Client: My target is a carrier domain-containing protein from Betaproteobacteria: MKNLAKQIIDEAIDEINADQDASGQIDKSSDTPLLSASSNVDSLALVRLLIAVERLVEEKTGKSVVVVDESAFESEQSPFTTVGALERHIETLLA

My starting binder is a nanobody: QVQLQESGGGLVQAGGSLRLSCAASGNPHALDVMGWYRQAPGKEREFVAAIIWGDRTFYADSVKGRFTISRDNAKNTVYLQMNSLKPEDTAVYYCASQFGLYWGQGTQVTVSS

In silico complex, binder last:
């Protein structure tokens, strides 16, 4: 079963992947690295993904959210390290 | 590829003001996430301010009300306006893009009492 946060992230990934070649494809698995040195996701693709997530949240819920909060700049644990971390972050914002 | 160049640092009296600039090149989306950090001698680097898409801004508690981050997309430049400067603001200030994946070389700010 998929919750709304996972649905939104999957749709955002599909949008990004439509513009990426095979080497830049983002896997939807929770363990997929995003913001890390070992990730195949470049920083432009990550920013585009986060922008798409914000748009899709607004489209599906009518809520304007800020996906990036202070934790992205100050915390030891970024919410953007993996797809799963991003999902948990979005769940918090939708609550 | 993003290249970042800071400027505007210098020596200033306590209570004074400075404006730092960070010019970005190499990627038209470089300004989508921009931040300023600082590192004083003997201390860890700390977050100062950030600006993201939609012109949303974030500030460390220590600078709220005194510093203002802004962006000029036409010039690919982010600014940090620093008012009411204190000796505690003395540090090397770094511009960063893309959540810290790209960094400038830093510019020294020294606030004398």

Where do they meet?

Consultant: All structures and outcomes here are computational predictions, with no assay behind them. Numbering runs sequentially along each chain, without an antibody scheme.

The target site spans helical residues from Ser43 to Glu54 and Glu70 to Glu74, plus loop residues including Leu35, Val68 and Phe80. Binder Val33, Phe47, Ala50, Phe58 and Phe99 surround target Phe73, while binder Trp53 lies against target Val47 and Ile51.

Client: Does the first step, Arg56Leu/Phe58Leu in CDR2, tend to improve or spoil binding?

Consultant: It is predicted to spoil it badly. Arg56 originally forms a salt bridge with target Glu54, and Phe58 covers target Val68, Asp69, Glu70 and Phe73. Leucines offer neither charge nor ring, but the variant has no reliable pose to show which loss matters.

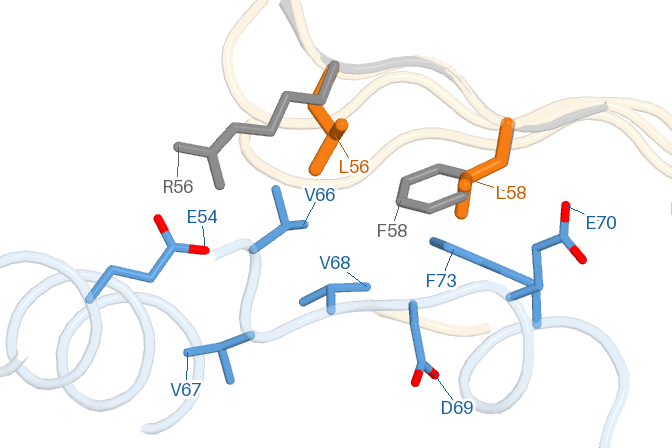
Arg56Leu/Phe58Leu is overlaid on the earlier pose, with old side chains gray, new ones orange and target residues, including Glu54 and Phe73, blue. Only one of the repeated predictions is pictured each time, with dashes for its possible hydrogen bonds; a bond that most other predictions lack is treated as absent in the text.

Client: Does Asn27Asp/Gln98Met, in CDR1 and CDR3, weaken or strengthen binding?

Consultant: It strengthens predicted binding and becomes the working design. Asp27 hydrogen-bonds to target Ser43, where asparagine has no lasting contact. The greasier Met98 keeps glutamine's contact with Ser43 and adds target Leu46 and Val47. Binder Arg56 also gains a hydrogen bond to the target's Val68 backbone. Either substitution could be responsible.

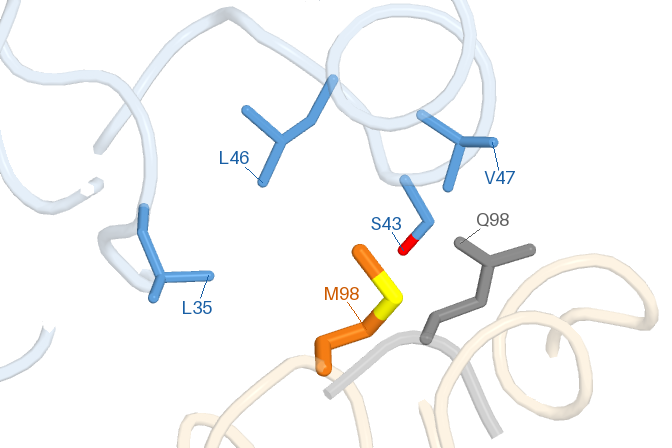
Gln98Met is shown beside target Ser43, Leu46 and Val47.

Client: Is it correct that Phe99Tyr/Leu101Trp, in CDR3, outperforms the working design?

Consultant: No, it is predicted to underperform severely. Phe99 occupies a hydrophobic pocket of target Leu35, Leu50, Val68, Ala72, Phe73 and Phe80, and Leu101 meets target Leu35 and Ser36. Added polarity and bulk may fit poorly, though the variant cannot be placed with confidence.

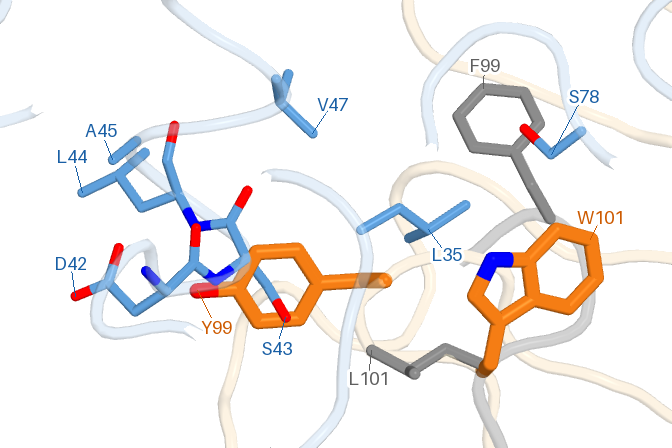
Phe99Tyr/Leu101Trp is overlaid on the earlier pose near target Leu35 and Ser43.

Client: Is binding preserved, improved or reduced following Phe99Trp/Tyr102Thr in CDR3?

Consultant: Reduced, in the prediction. Trp99 reaches the same pocket residues as phenylalanine, Thr102 loses tyrosine's faint contact with target Ser43, and binder Met98 leaves target Leu46. The larger ring may fit less well, but its effect is not isolated.

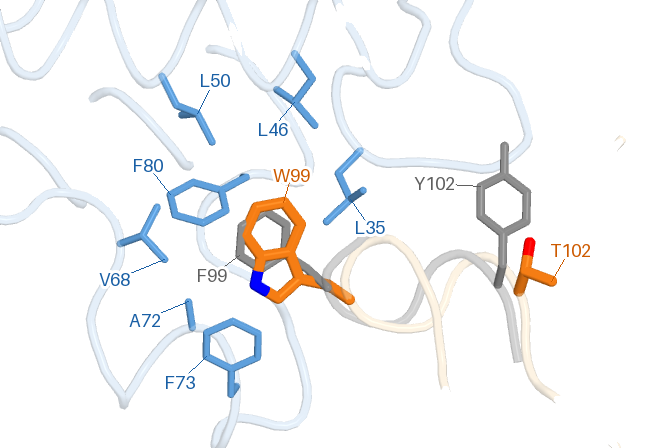
Phe99Trp/Tyr102Thr is shown with target Leu35, Leu46 and Phe73.

Client: Does Phe58Ile/Phe99Leu tend to improve or spoil binding?

Consultant: It tends to spoil modelled binding. Position 58 loses target Val68 and Asp69, and position 99 loses target Leu50, Val68 and Ala72, suggesting that smaller side chains cannot span these surfaces. Binder Asp61 also comes near the like-charged target Glu70.

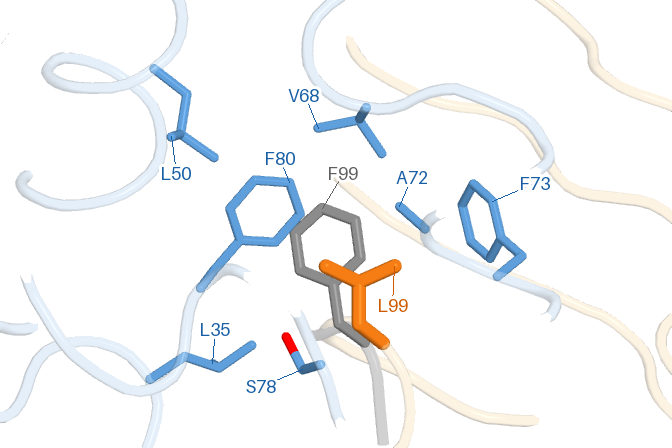
Phe99Leu is shown among target Leu50, Val68 and Ala72.

Client: Does Phe99Leu alone weaken or strengthen it?

Consultant: It weakens predicted binding. Leucine misses target Leu50 and Val68, and binder Arg56 and Phe58 lose their hold on Val68 too. Hydrophobicity alone seems insufficient in this pocket.

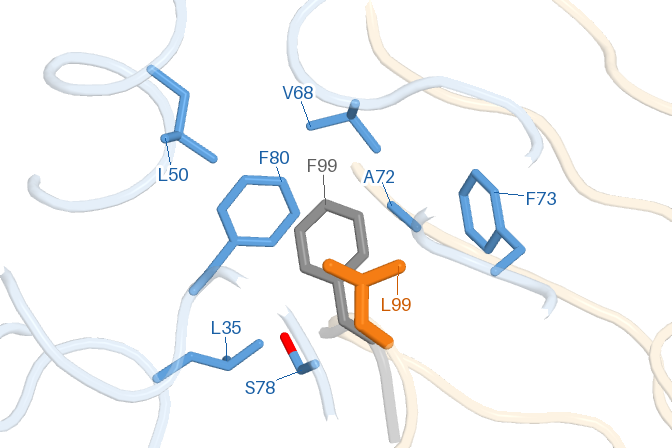
Phe99Leu is shown with target Leu35, Phe73 and Phe80.

Client: Does Phe58Pro/Phe99Met outperform the working design?

Consultant: No, its computed binding falls far short. Of the old contacts, Pro58 keeps only target Phe73, and Met99 only target Leu35, Phe73 and Phe80. Proline may also distort the strand, while flexible methionine lacks a ring's broad face.

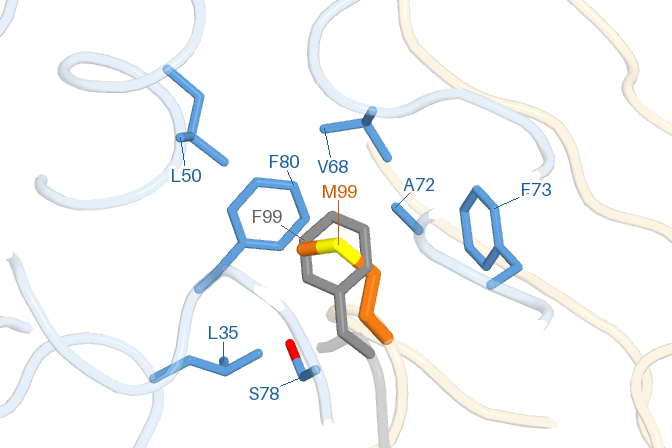
Phe99Met is shown with target Leu35, Phe73 and Phe80.

Client: Is binding preserved, improved or reduced following Phe58Tyr/Phe99Tyr?

Consultant: Greatly reduced, as modelled. Tyr58 gains a hydrogen bond to the target's Val68 backbone, but binder Arg56 loses its own, and Tyr99 gives up target Leu50 and Ala72. A hydroxyl may be unwelcome in that greasy pocket.

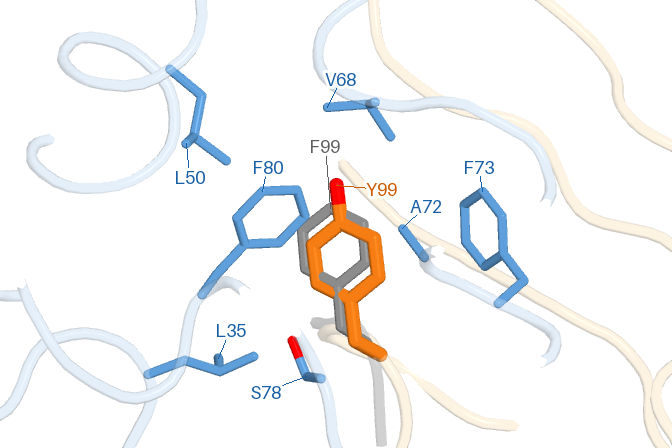
Phe99Tyr is shown with target Leu50, Ala72 and Phe73.

Client: Does His29Tyr/Asp32Leu, in CDR1, tend to improve or spoil binding?

Consultant: It is expected to improve it, and both substitutions carry forward. Position 29 still touches target Leu44 and position 32 target Val47, while binder Met98 loses target Leu46 and Val47. The contacts alone do not explain the gain, though leucine plausibly suits a valine neighbor better than charged aspartate does.

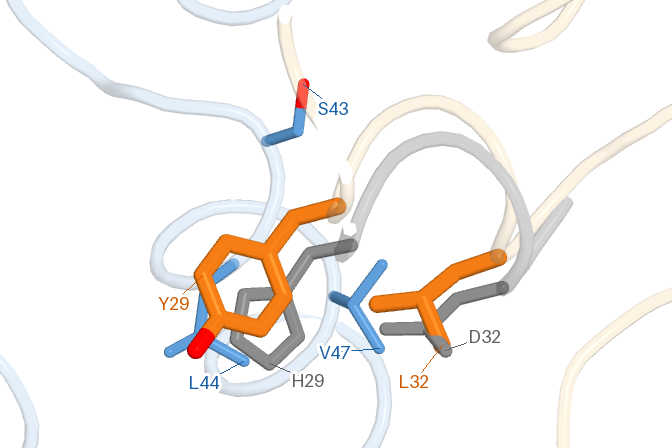
His29Tyr/Asp32Leu is shown beside target Leu44 and Val47.

Client: Does Phe99Tyr by itself weaken or strengthen binding?

Consultant: It sharply weakens predicted binding. The ring again loses target Leu50 and Ala72, and binder Phe58 slips off target Val68. The sole addition is a hydroxyl, which is probably costly to bury without a hydrogen-bond partner.

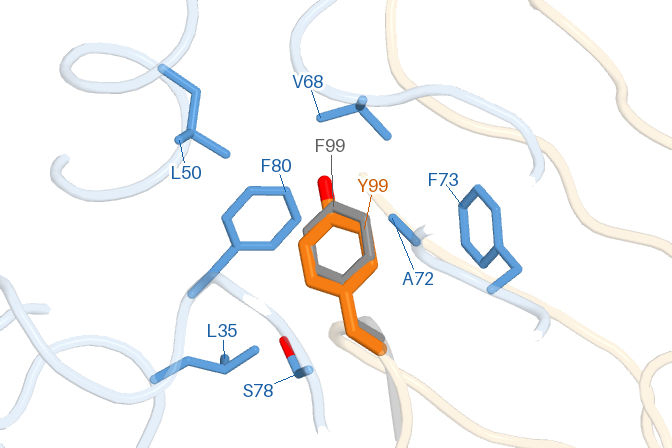
Phe99Tyr is shown among target Leu50, Val68 and Ala72.

Client: Is it correct that Ala50Pro/Phe99Tyr outperforms the working design?

Consultant: No, it is predicted to do far worse. Pro50, in CDR2, keeps alanine's contact with target Phe73, but binder Val33 and Tyr37 lose theirs. Tyr99 shows the same pocket losses as before and could account for the drop by itself.

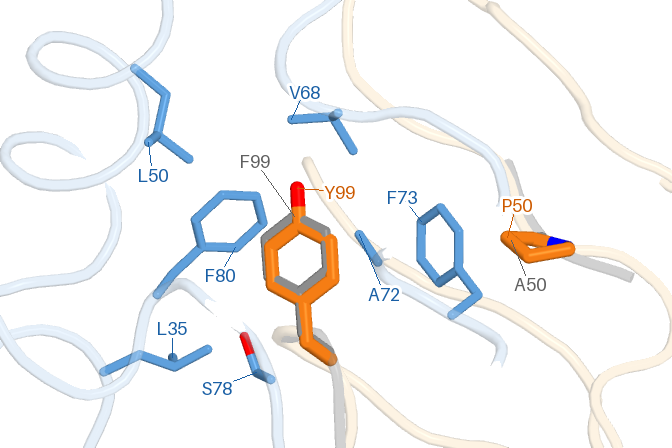
Ala50Pro/Phe99Tyr is shown with target Phe73 and Phe80.

Client: Is binding preserved, improved or reduced following Tyr29Ile?

Consultant: Preserved, in the prediction, so Tyr29 stays. Isoleucine leaves target Leu44, but binder Leu31 takes over there, and Met98 regains target Leu46 and Val47. That may offset the lost hydrogen bonds of binder Asp27 and Tyr37 and the lost contact of binder Leu32.

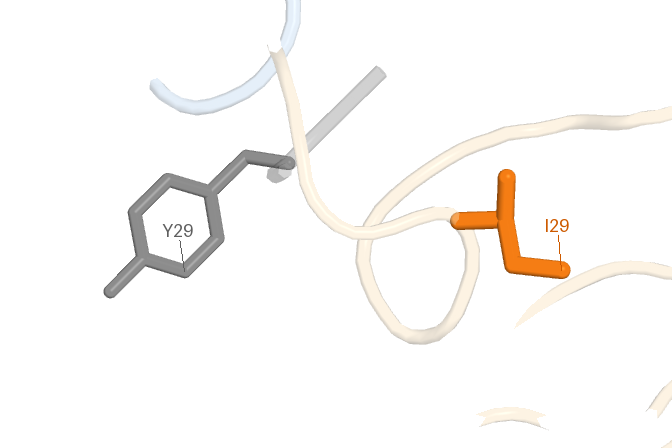
Tyr29Ile is shown with the old binder overlaid on the new pose and no target residue close enough to draw.

Client: Does Gly100Arg, in CDR3, tend to improve or spoil binding?

Consultant: It improves modelled binding and joins the working design. Glycine makes no stable contact, whereas arginine rests against target Phe73 and hydrogen-bonds to the backbone of target Ala72 and Ser75. Its long side chain, tipped with hydrogen-bond donors, seems well suited to the carbonyls at this helix end.

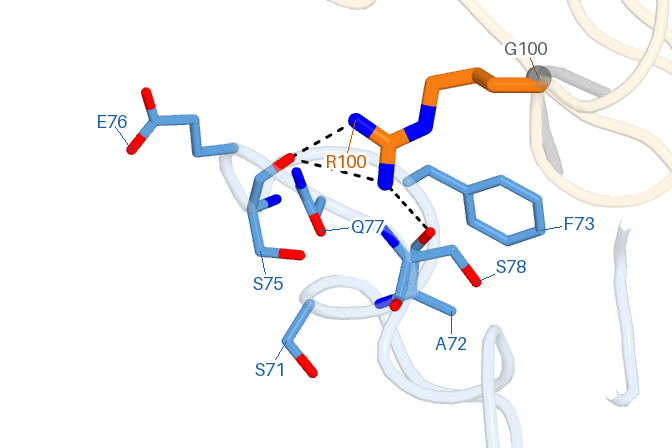
Gly100Arg is shown beside target Ala72, Phe73 and Ser75.

Client: Does Asp27Phe/Arg100Asp weaken or strengthen binding?

Consultant: It greatly weakens computed binding. Phe27 trades the hydrogen bond with target Ser43 for contact with target Leu44. Asp100 merely grazes Ser43 and loses arginine's backbone bonds, as expected of a short side chain that cannot donate them.

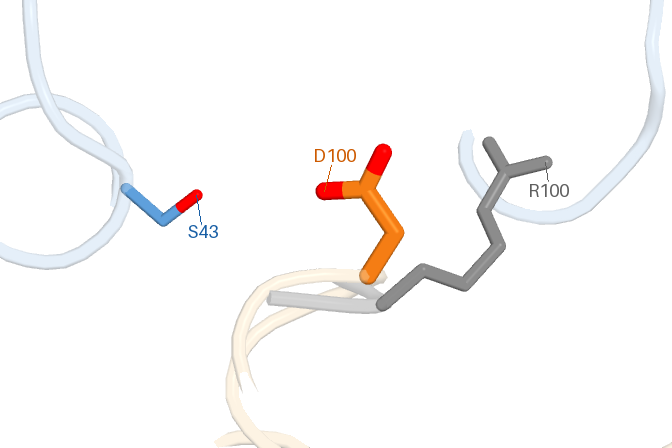
Arg100Asp is shown near target Ser43, with the old binder overlaid on the new pose.

Client: Does Arg56Lys outperform the working design?

Consultant: No, predicted performance is on par, and Arg56 stays. Lysine only brushes target Val66 and Val68, so arginine's hydrogen bond to the Val68 backbone appears dispensable, at least with the positive charge retained.

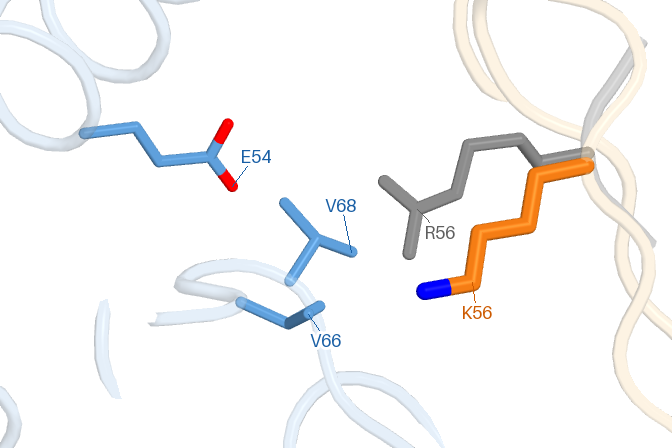
Arg56Lys is shown with target Glu54, Val66 and Val68.

Client: Is binding preserved, improved or reduced following Phe58Trp/Arg100Phe?

Consultant: Reduced, as modelled. Trp58 keeps phenylalanine's contacts, and binder Arg56 regains its salt bridge with target Glu54. Phe100 lies along target Phe73, Ser75 and Glu76 but cannot make arginine's hydrogen bonds. That is a likely cost, although tryptophan's bulk could contribute.

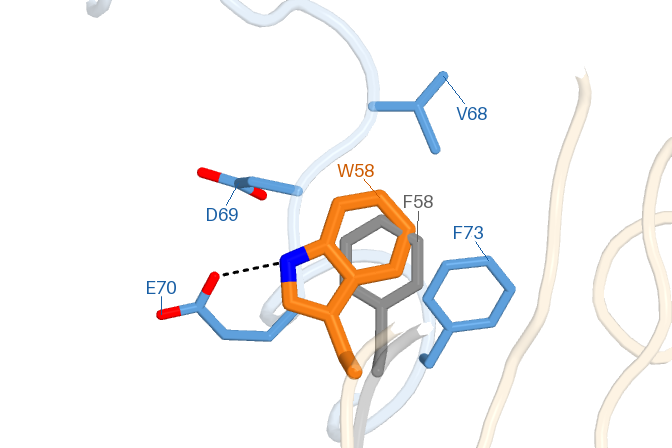
Phe58Trp is shown against target Val68, Asp69, Glu70 and Phe73.

Client: Does Trp53Val/Met98Tyr, in CDR2 and CDR3, tend to improve or spoil binding?

Consultant: It is predicted to spoil it severely. Trp53 spans target Val47, Leu50, Ile51 and Val68, while valine reaches only Val47. Tyr98 adds target Leu35 and Leu46, so the uncovered hydrophobic patch seems the likelier cause.

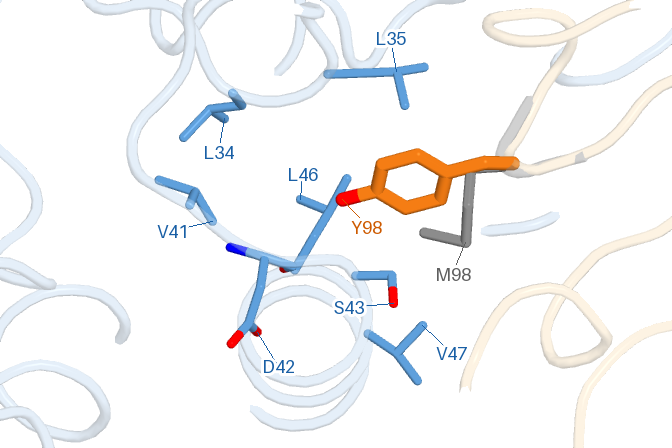
Met98Tyr is shown with target Leu35, Ser43 and Leu46.

Client: Does Asp27Leu/Tyr29Met weaken or strengthen binding?

Consultant: It weakens predicted binding. Leu27 only skims target Ser43, without the hydrogen bond, and Met29 loses target Leu44. Tyr29Ile tolerates similar losses, perhaps because it gains contacts elsewhere, which this variant does not.

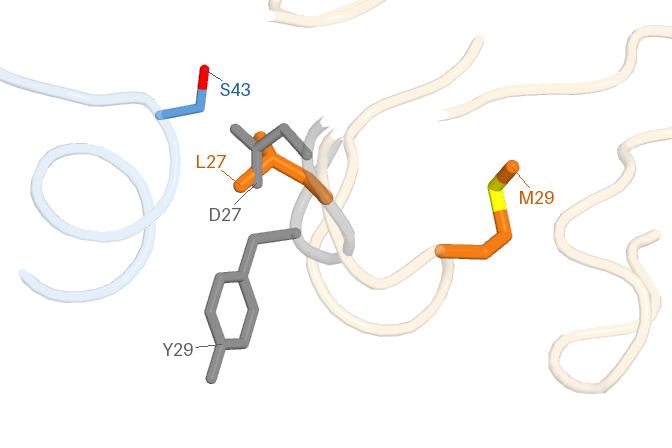
Asp27Leu/Tyr29Met is shown near target Ser43, with the old binder overlaid on the new pose.

Client: Is it correct that Trp53Met/Phe99Leu outperforms the working design?

Consultant: No, it is expected to underperform by a wide margin. Both rings normally touch target Leu50 and Val68, so removing them probably hollows out the interface, though no dependable pose emerges to confirm this.

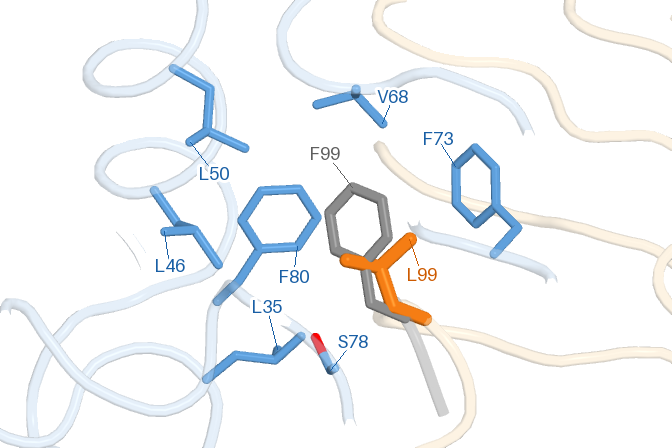
Phe99Leu is shown with target Leu46, Leu50 and Val68.

Client: Which design is best overall?

Consultant: The one carrying Asn27Asp/His29Tyr/Asp32Leu/Gln98Met/Gly100Arg, which has a confidently modelled interface and is predicted to bind far better than the start: QVQLQESGGGLVQAGGSLRLSCAASGDPYALLVMGWYRQAPGKEREFVAAIIWGDRTFYADSVKGRFTISRDNAKNTVYLQMNSLKPEDTAVYYCASMFRLYWGQGTQVTVSS

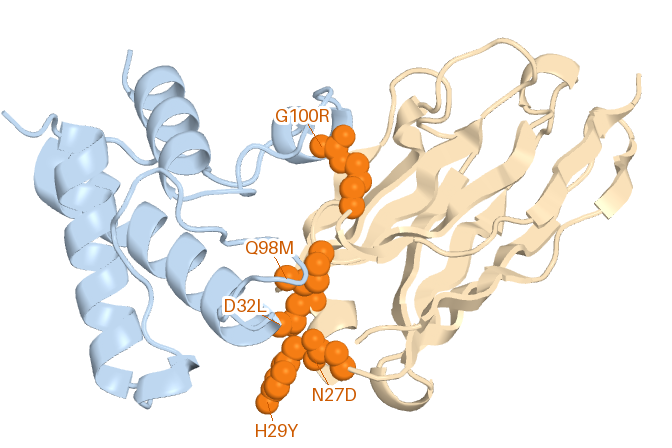
The final complex shows the target pale blue, the binder pale orange and the substituted side chains as orange spheres.

Client: What does this target want from a binder?

Consultant: The predictions favor an aromatic core: binder Phe99 in the hydrophobic pocket, Trp53 across target Val47, Leu50 and Ile51, and Phe58 over target Val68 and Phe73. The case for Phe99 is firmest, since the other rings change only in paired substitutions.

Around that core, they favor a long hydrogen-bond donor, arginine, at binder position 100. Paired substitutions also support an acceptor at 27 for target Ser43, methionine at 98, and largely nonpolar side chains at 29 and 32 near target Leu44 and Val47. Isoleucine at 29 and lysine at 56 are tolerated.

They disfavor shrinking the core rings, giving up the backbone bonds of Arg100, and burying a hydroxyl at position 99.